Reading the interface of a minibinder for a DUF6197 family protein

The starting design is an 83-residue minibinder, set against a DUF6197 family protein from Methylobacterium, or possibly one domain of it. All structures and binding effects described here come from prediction, not from laboratory measurement.

Target sequence: MSDALEQLRASRSLLADPAAWTRETYARDRYGDPVHSAFDEAACWCAYGALERQGASGSSEASEYLRSAALVLFDSWPACVNDDRGHEAVLHMFDRAIELAESQS

Starting design: DLAERLREIAEKYGLEVFERDDHERRPRQKGIKMNSEKSPKSLANALIAAAGYKSEETARKIAEEYPDLFELNEHGRLELKEQ

Co-folded model of the target and the binder:
């Protein structure tokens, strides 16, 4: 299993609970304050924040699959999908990104 | 302007501050409006996160040096004041 596929799947699992998802920043602590996505106190993440938590930078292969998924599904960017379309759309975006990564492995 | 001040602070304290749209690999084509009219709030959130990740002392120093922009909230984190 490629690093990209592992990172996408782990991010999808992290975000499955709506309480672990947020908008407008990479991550927040339990008080809602912005924190680094890898911080021990981080409690919720946006789409890119979840990937960063898994070790996938914005330039990573995983992030490229996510951008491809956002384009195909929503004609949009992952940050816009996250903030404007919401949690369900983010899950769909990750599911599509996983399909794309599976087709390349 | 506020965005410029935030970038100067990040540079002074050696903070790596990335806005989420910085990860998108292609600029939109000519004539298509970019998603990122940079929001000062989005940049402030990234700076707040980077400062706290570096150290609590960094966050405190920023609040002390820039009291017109930031304060420490009840949890000890930087918070952008209303502009």
């Amino acid at each position: 299993m490629s690093d990209a596929l592992e990172q996408l799947r782990a991010s999808r699992s992290l975000l499955a609970d709506p309480a672990a998802w947020t908008r407008e920043t990479y991550a927040r602590d339990r008080y809602g304050d912005p924190v680094h996505s890898a911080f021990d106190e981080a409690a919720c993440w946006c789409a890119y924040g979840a990937l960063e938590r898994q070790g996938a930078s914005g330039s990573s292969e995983a992030s490229e699959y996510l951008r491809s998924a956002a384009l195909v599904l929503f004609d949009s960017w992952p940050a816009c999908v996250n903030d404007d379309r919401g949690h369900e759309a983010v899950l769909h975006m990750f599911d599509r990104a996983i399909e794309l990564a599976e087709s390349q492995s | 302007d506020l965005a410029e001040r935030l970038r100067e602070i990040a540079e002074k304290y050696g903070l790596e501050v990335f806005e989420r749209d910085d990860h998108e690999r292609r600029p939109r084509q000519k004539g298509i409006k970019m998603n990122s009219e940079k929001s000062p709030k989005s940049l402030a959130n990234a700076l707040i996160a980077a400062a706290g990740y570096k150290s609590e002392e960094t966050a405190r120093k920023i609040a002390e040096e820039y009291p017109d922009l930031f304060e420490l909230n009840e949890h000890g984190r930087l918070e952008l004041k209303e502009q």

The binder lies mostly against target loops. From its second helix, R20 forms a salt bridge with target D83, H23 sits against target Y26, Y48 and G58, and E24 rests on target W77. From its third helix, N45, A49 and Y53 cover target P34, V35, H36 and F39. Binder N73, H75 and R77 gather around target D33. This design is the current lead at the outset, and each change below is made to the binder.

Trial 1 makes K38R, and the modelled interaction stays about the same. The loop lysine has no steady contact, while arginine forms a salt bridge with target D84. An added charge pair need not bring a gain, perhaps because water competes for it. The change is not kept.

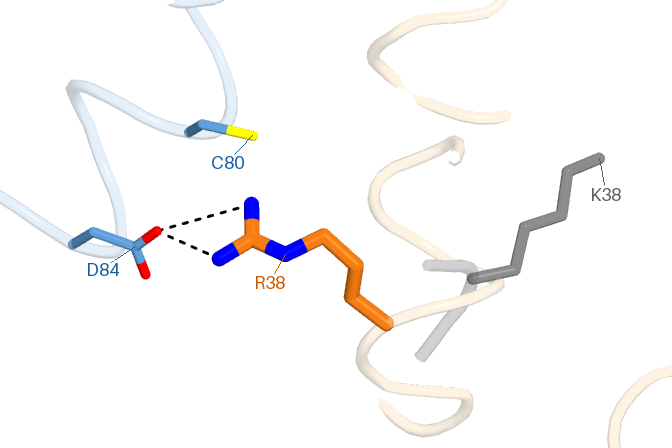
K38R near target C80 and D84, with the old binder overlaid on the new pose; old side chains are gray, new ones orange and target residues blue. Only one of the repeated predictions is pictured each time, with dashes for its possible hydrogen bonds; a bond that most other predictions lack is treated as absent in the text.

Trial 2, H23D, leaves the modelled interaction essentially unchanged. Histidine hydrogen-bonds to target Y26, G58 and R67 and lies against Y26, Y48 and G58, whereas aspartate holds no steady contact. A well-connected residue can apparently be dispensable. The current lead stays.

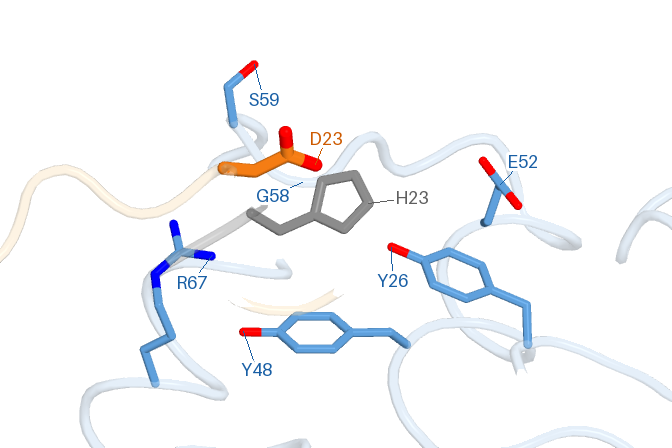
H23D with target Y26, Y48, G58 and R67.

Trial 3 introduces A49F, and the modelled interaction gets much weaker. Alanine in the third helix nestles against target V35; with phenylalanine, the binder cannot be placed reliably. The likely reason is that a ring does not fit where a methyl group does. Alanine stays.

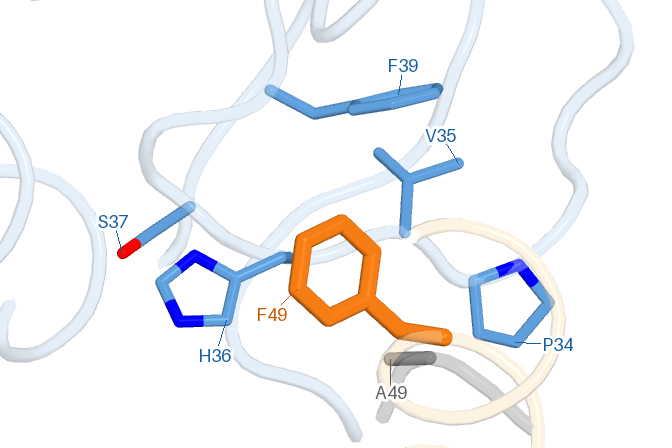
A49F overlaid on the earlier pose, beside target P34, V35 and H36.

Trial 4 combines R28P, S42G and R77F, which make the modelled interaction far weaker. Originally, R28 rests on target W77, S42 grazes target E24, and R77 forms salt bridges with target D29 and E41 while lying across D33 and V35. The variant has no dependable pose and is dropped. Losing R77's charge is a plausible cause, but this trial cannot separate the changes.

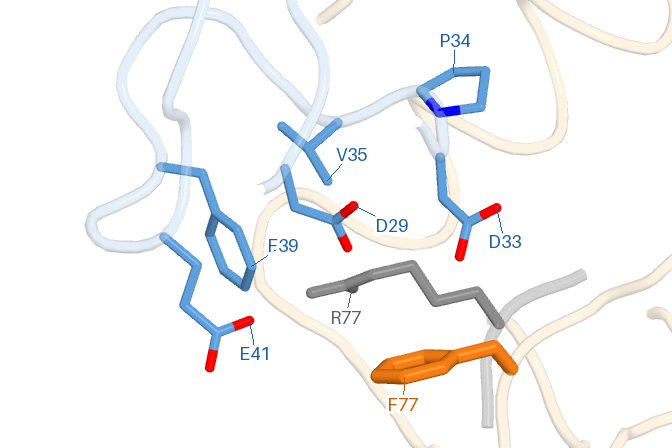
R77F overlaid on the earlier pose, among target D29, D33, V35 and E41.

Trial 5 tests R77Y alone: the modelled interaction weakens sharply. Tyrosine offers bulk and a hydroxyl, but no positive charge to pair with target D29 and E41. No clear binding arrangement emerges, and the change is discarded.

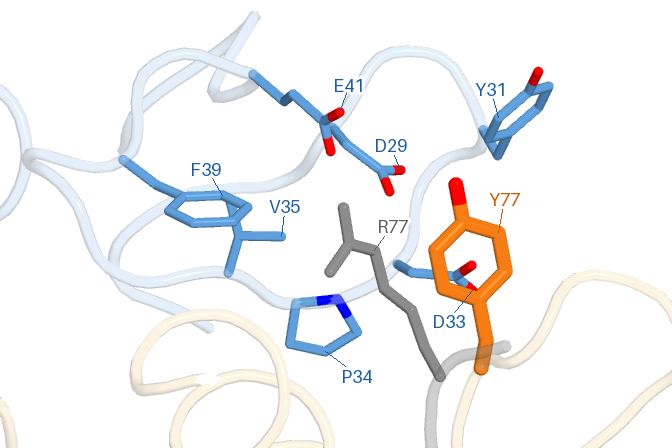
R77Y overlaid on the earlier pose, with target D29, Y31, D33 and E41.

With R77Q in trial 6, the modelled interaction is again much weaker and the placement uncertain. Glutamine is flexible and polar, but shorter than arginine and neutral. Together with the aromatic replacements, this suggests that the acidic patch needs arginine's charge and reach. R77 stays.

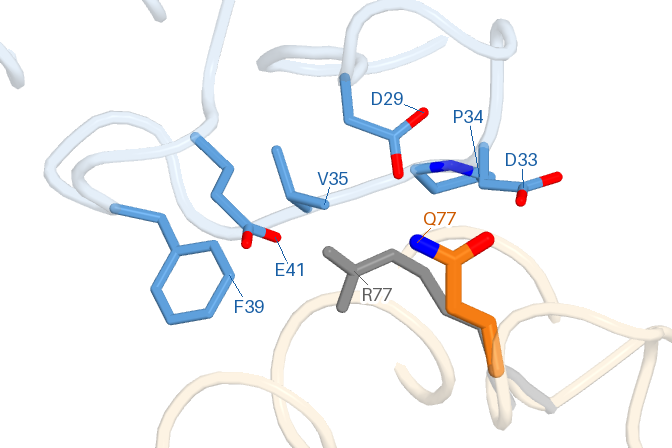
R77Q overlaid on the earlier pose, near target D29, D33 and E41.

In trial 7, N73L makes the modelled interaction far weaker. Asparagine, on the first strand, hydrogen-bonds to target D33. Leucine is similar in size but cannot offer that bond, which may explain why the binder finds no settled position. The change is rejected.

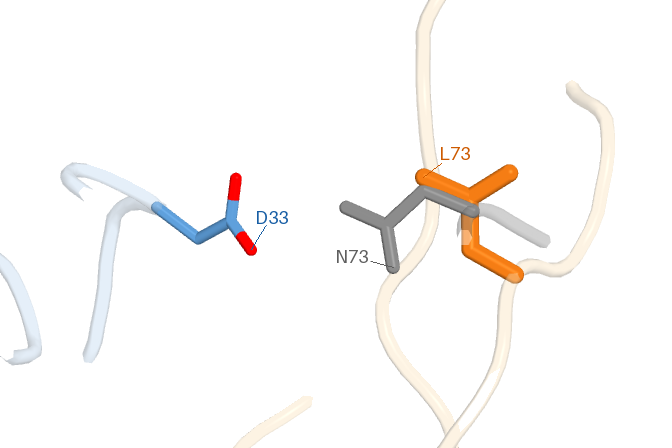
N73L overlaid on the earlier pose, next to target D33.

Trial 8 makes R25E, with no real shift in the modelled interaction. Arginine only brushes target R67 and W77, and glutamate settles against W77. Tolerance of a charge reversal suggests a peripheral position. The current lead is retained.

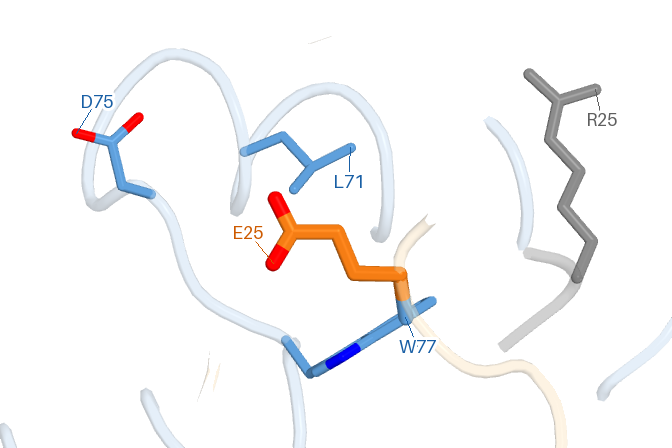
R25E near target L71, D75 and W77, with the old binder overlaid on the new pose.

After R26M in trial 9, the modelled interaction holds level. The loop arginine skims target W77, while methionine leans on target R67. Trading one marginal contact for another seems to matter little, and the change is not kept.

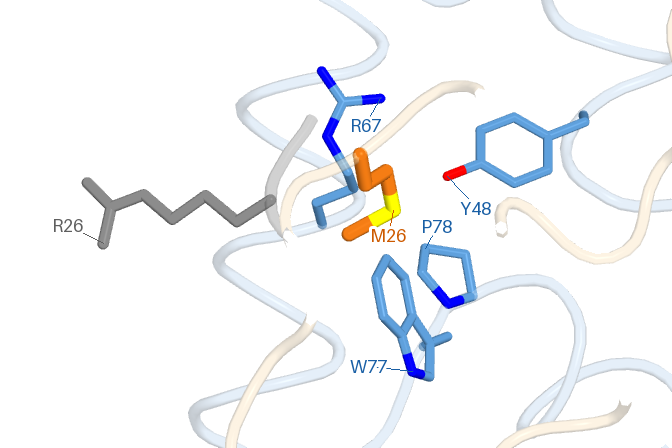
R26M with target Y48, R67, W77 and P78.

Trial 10 brings together F18L, E24S and I48T, and the modelled interaction gets weaker. In the current lead, F18 lightly touches target Y26, binder E24 rests on target W77, and I48 grazes target P34. Each replacement is smaller, so packing may be lost at the interface or within the binder. The pose is too uncertain to tell, no single change can be blamed, and none is kept.

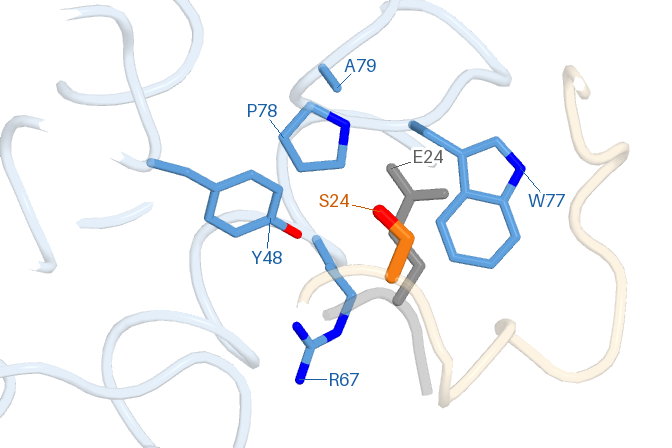
E24S near target Y48, R67, W77 and A79.

Trial 11 applies H23I, E24D and R28K, leaving the modelled interaction about as strong as before. Isoleucine preserves histidine's packing on target Y26, Y48 and G58 without its hydrogen bonds. D24 keeps target W77 and adds hydrogen bonds to Y48 and the A79 backbone, while K28 lets go of W77. The binder's F18 backbone also bonds to target Y26. Gains and losses may cancel, and the current lead stands.

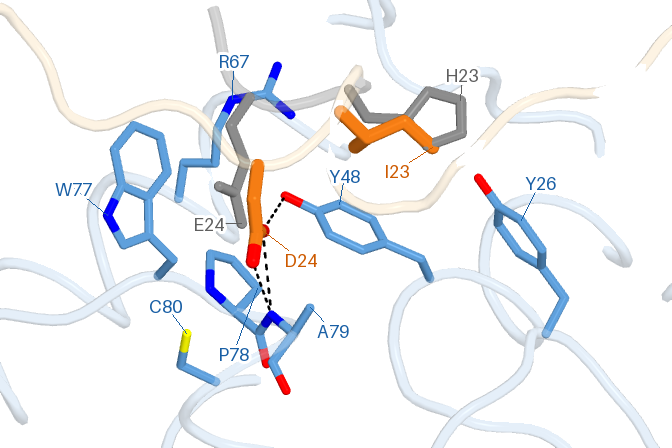
H23I and E24D with target Y26, Y48, W77 and A79.

Trial 12 groups H23R, R26L and A49S; the modelled interaction becomes weaker. The changes replace the histidine on target Y26, the arginine near target W77 and the alanine on target V35, and no trustworthy pose results. Because positions 23 and 26 tolerate other replacements, a polar serine against V35 is a suspect, though an unproven one. All are dropped.

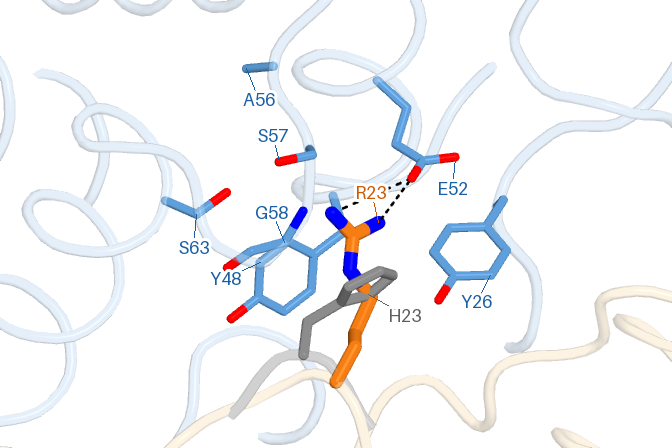
H23R near target Y26, Y48, E52 and G58.

In trial 13, S42R makes the modelled interaction much stronger. Serine in the third helix hardly reaches target E24, whereas arginine lies along it and forms a salt bridge with target D83. The pose shifts: binder R20 leaves target E24, T25 and D83 for a hydrogen bond to Y26, packing on Y48 and a salt bridge with E52. The gain plausibly comes from engaging both acidic sites at once. This variant becomes the current lead.

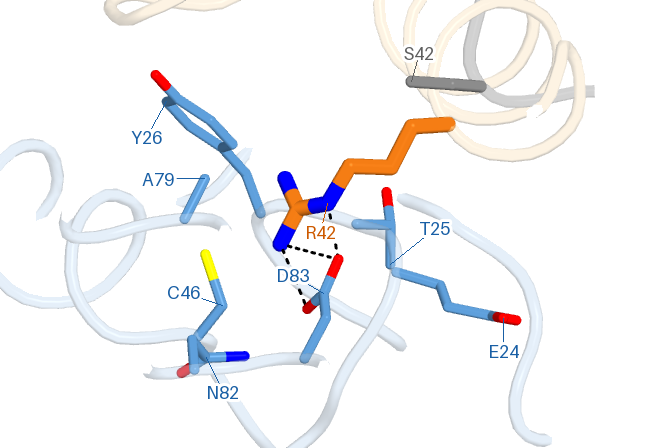
S42R with target E24, T25, Y26 and D83.

Trial 14 adds V17Y, D21L and K38R, and the modelled interaction gets stronger. Valine has no steady contact, but tyrosine reaches target H36 and E52 and hydrogen-bonds to E52. D21, which in the current lead contacts target Y48, W77 and A79, gives way to a leucine against target Y26. R38 holds no steady contact. The pose moves again, bringing binder E24 to target G58 and costing R20 its contacts with target Y26, Y48 and A56. The new packing by Y17 and L21 may explain the gain, but neither is tested alone. All three changes join the current lead.

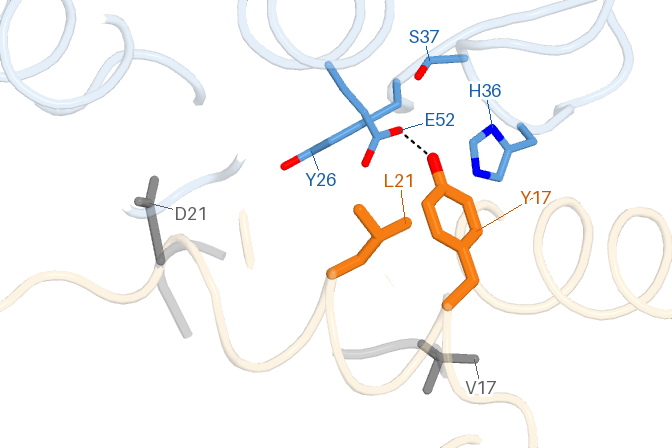
D21L and V17Y with target Y26, H36 and E52, the old binder overlaid on the new pose.

Trial 15 makes Y53A, which strengthens the modelled interaction. Alanine still meets target H36 and F39, as tyrosine does. Elsewhere, binder R77 regains its salt bridge with target E41, and binder M34 leaves target W77. Removing the ring may let the helix seat more comfortably, although the contacts do not establish this. A53 is carried into the current lead.

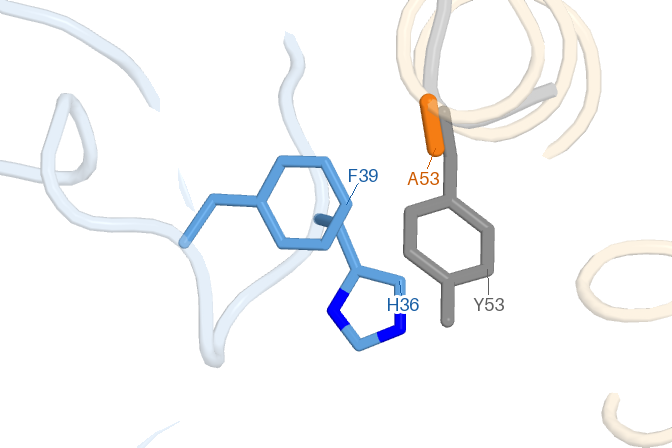
Y53A beside target H36 and F39.

With H75L in trial 16, the modelled interaction gets far weaker. The loop histidine lies against target Y31, and in the starting design it also hydrogen-bonds to target D33. Leucine yields no reliable pose, suggesting that a flat, polar ring suits this spot better than a branched hydrocarbon. Histidine stays.

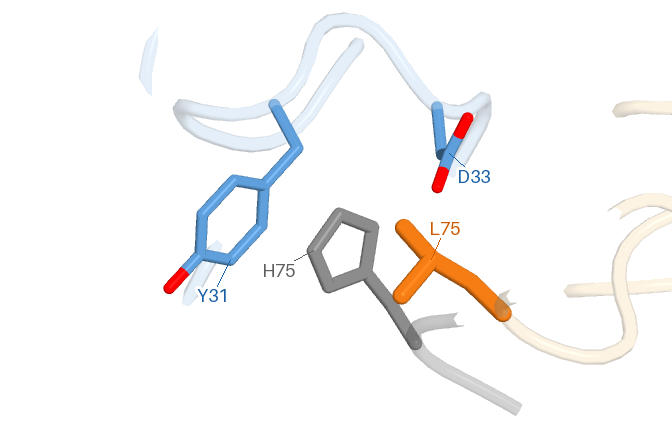
H75L near target Y31 and D33.

Trial 17, K33I, makes no appreciable difference to the modelled interaction. Both side chains only skim target W77, so added hydrophobicity probably has little to work with. The current lead is unchanged.

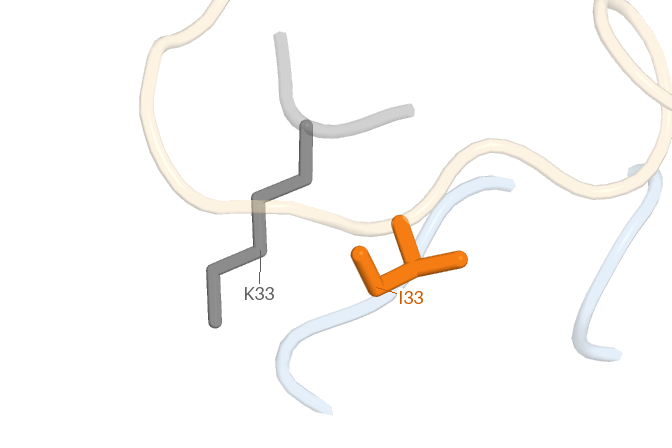
K33I with the old binder overlaid on the new pose and no target residue close enough to draw.

In trial 18, N73Y leaves the modelled interaction much weaker, with no convincing placement. Tyrosine can donate a hydrogen bond, but its hydroxyl lies much farther out than asparagine's amide. With leucine also disfavored, target D33 appears to need a compact donor here. The change is not kept.

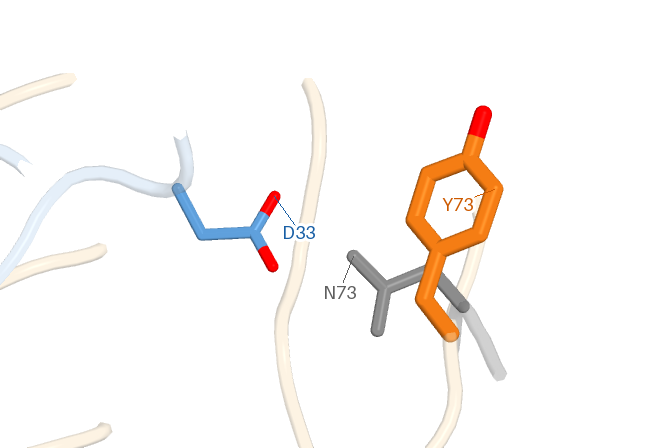
N73Y overlaid on the earlier pose, beside target D33.

The best design overall comes from trial 15 and carries V17Y, D21L, K38R, S42R and Y53A. Its modelled interaction is far stronger than the starting design's, and its interface is predicted with confidence.

Final design: DLAERLREIAEKYGLEYFERLDHERRPRQKGIKMNSERSPKRLANALIAAAGAKSEETARKIAEEYPDLFELNEHGRLELKEQ

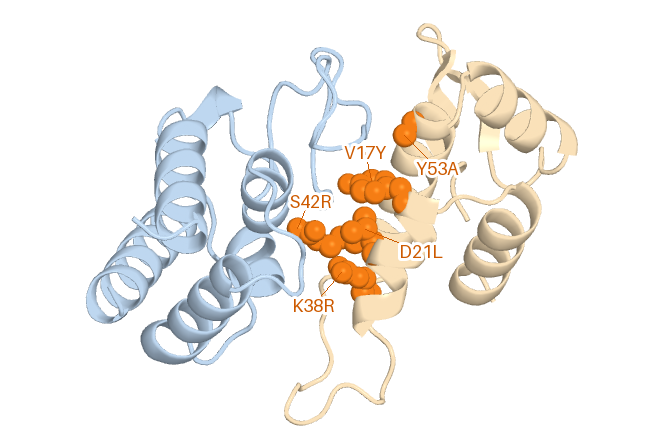
The whole final complex, with the target pale blue, the binder pale orange and side chains that differ from the start as orange spheres.

The predictions favor a binder that matches the target's acidic loop closely: arginine at 77 for target D29 and E41, a compact hydrogen-bond donor at 73 for target D33, and histidine at 75 against target Y31. Along the third helix, they favor a long, positive side chain at 42 to reach target D83, and small alanines at 49 and 53 against target P34, V35, H36 and F39. Tyrosine at 17 by target H36 and E52 and leucine at 21 on target Y26 are favored as part of a group of changes. The predictions argue against neutral replacements at 77, leucine or tyrosine at 73, leucine at 75, and bulky rings at 49 or 53. The single changes tried at binder positions 23, 25, 26, 33 and 38 bring no predicted gain, even where they add a contact.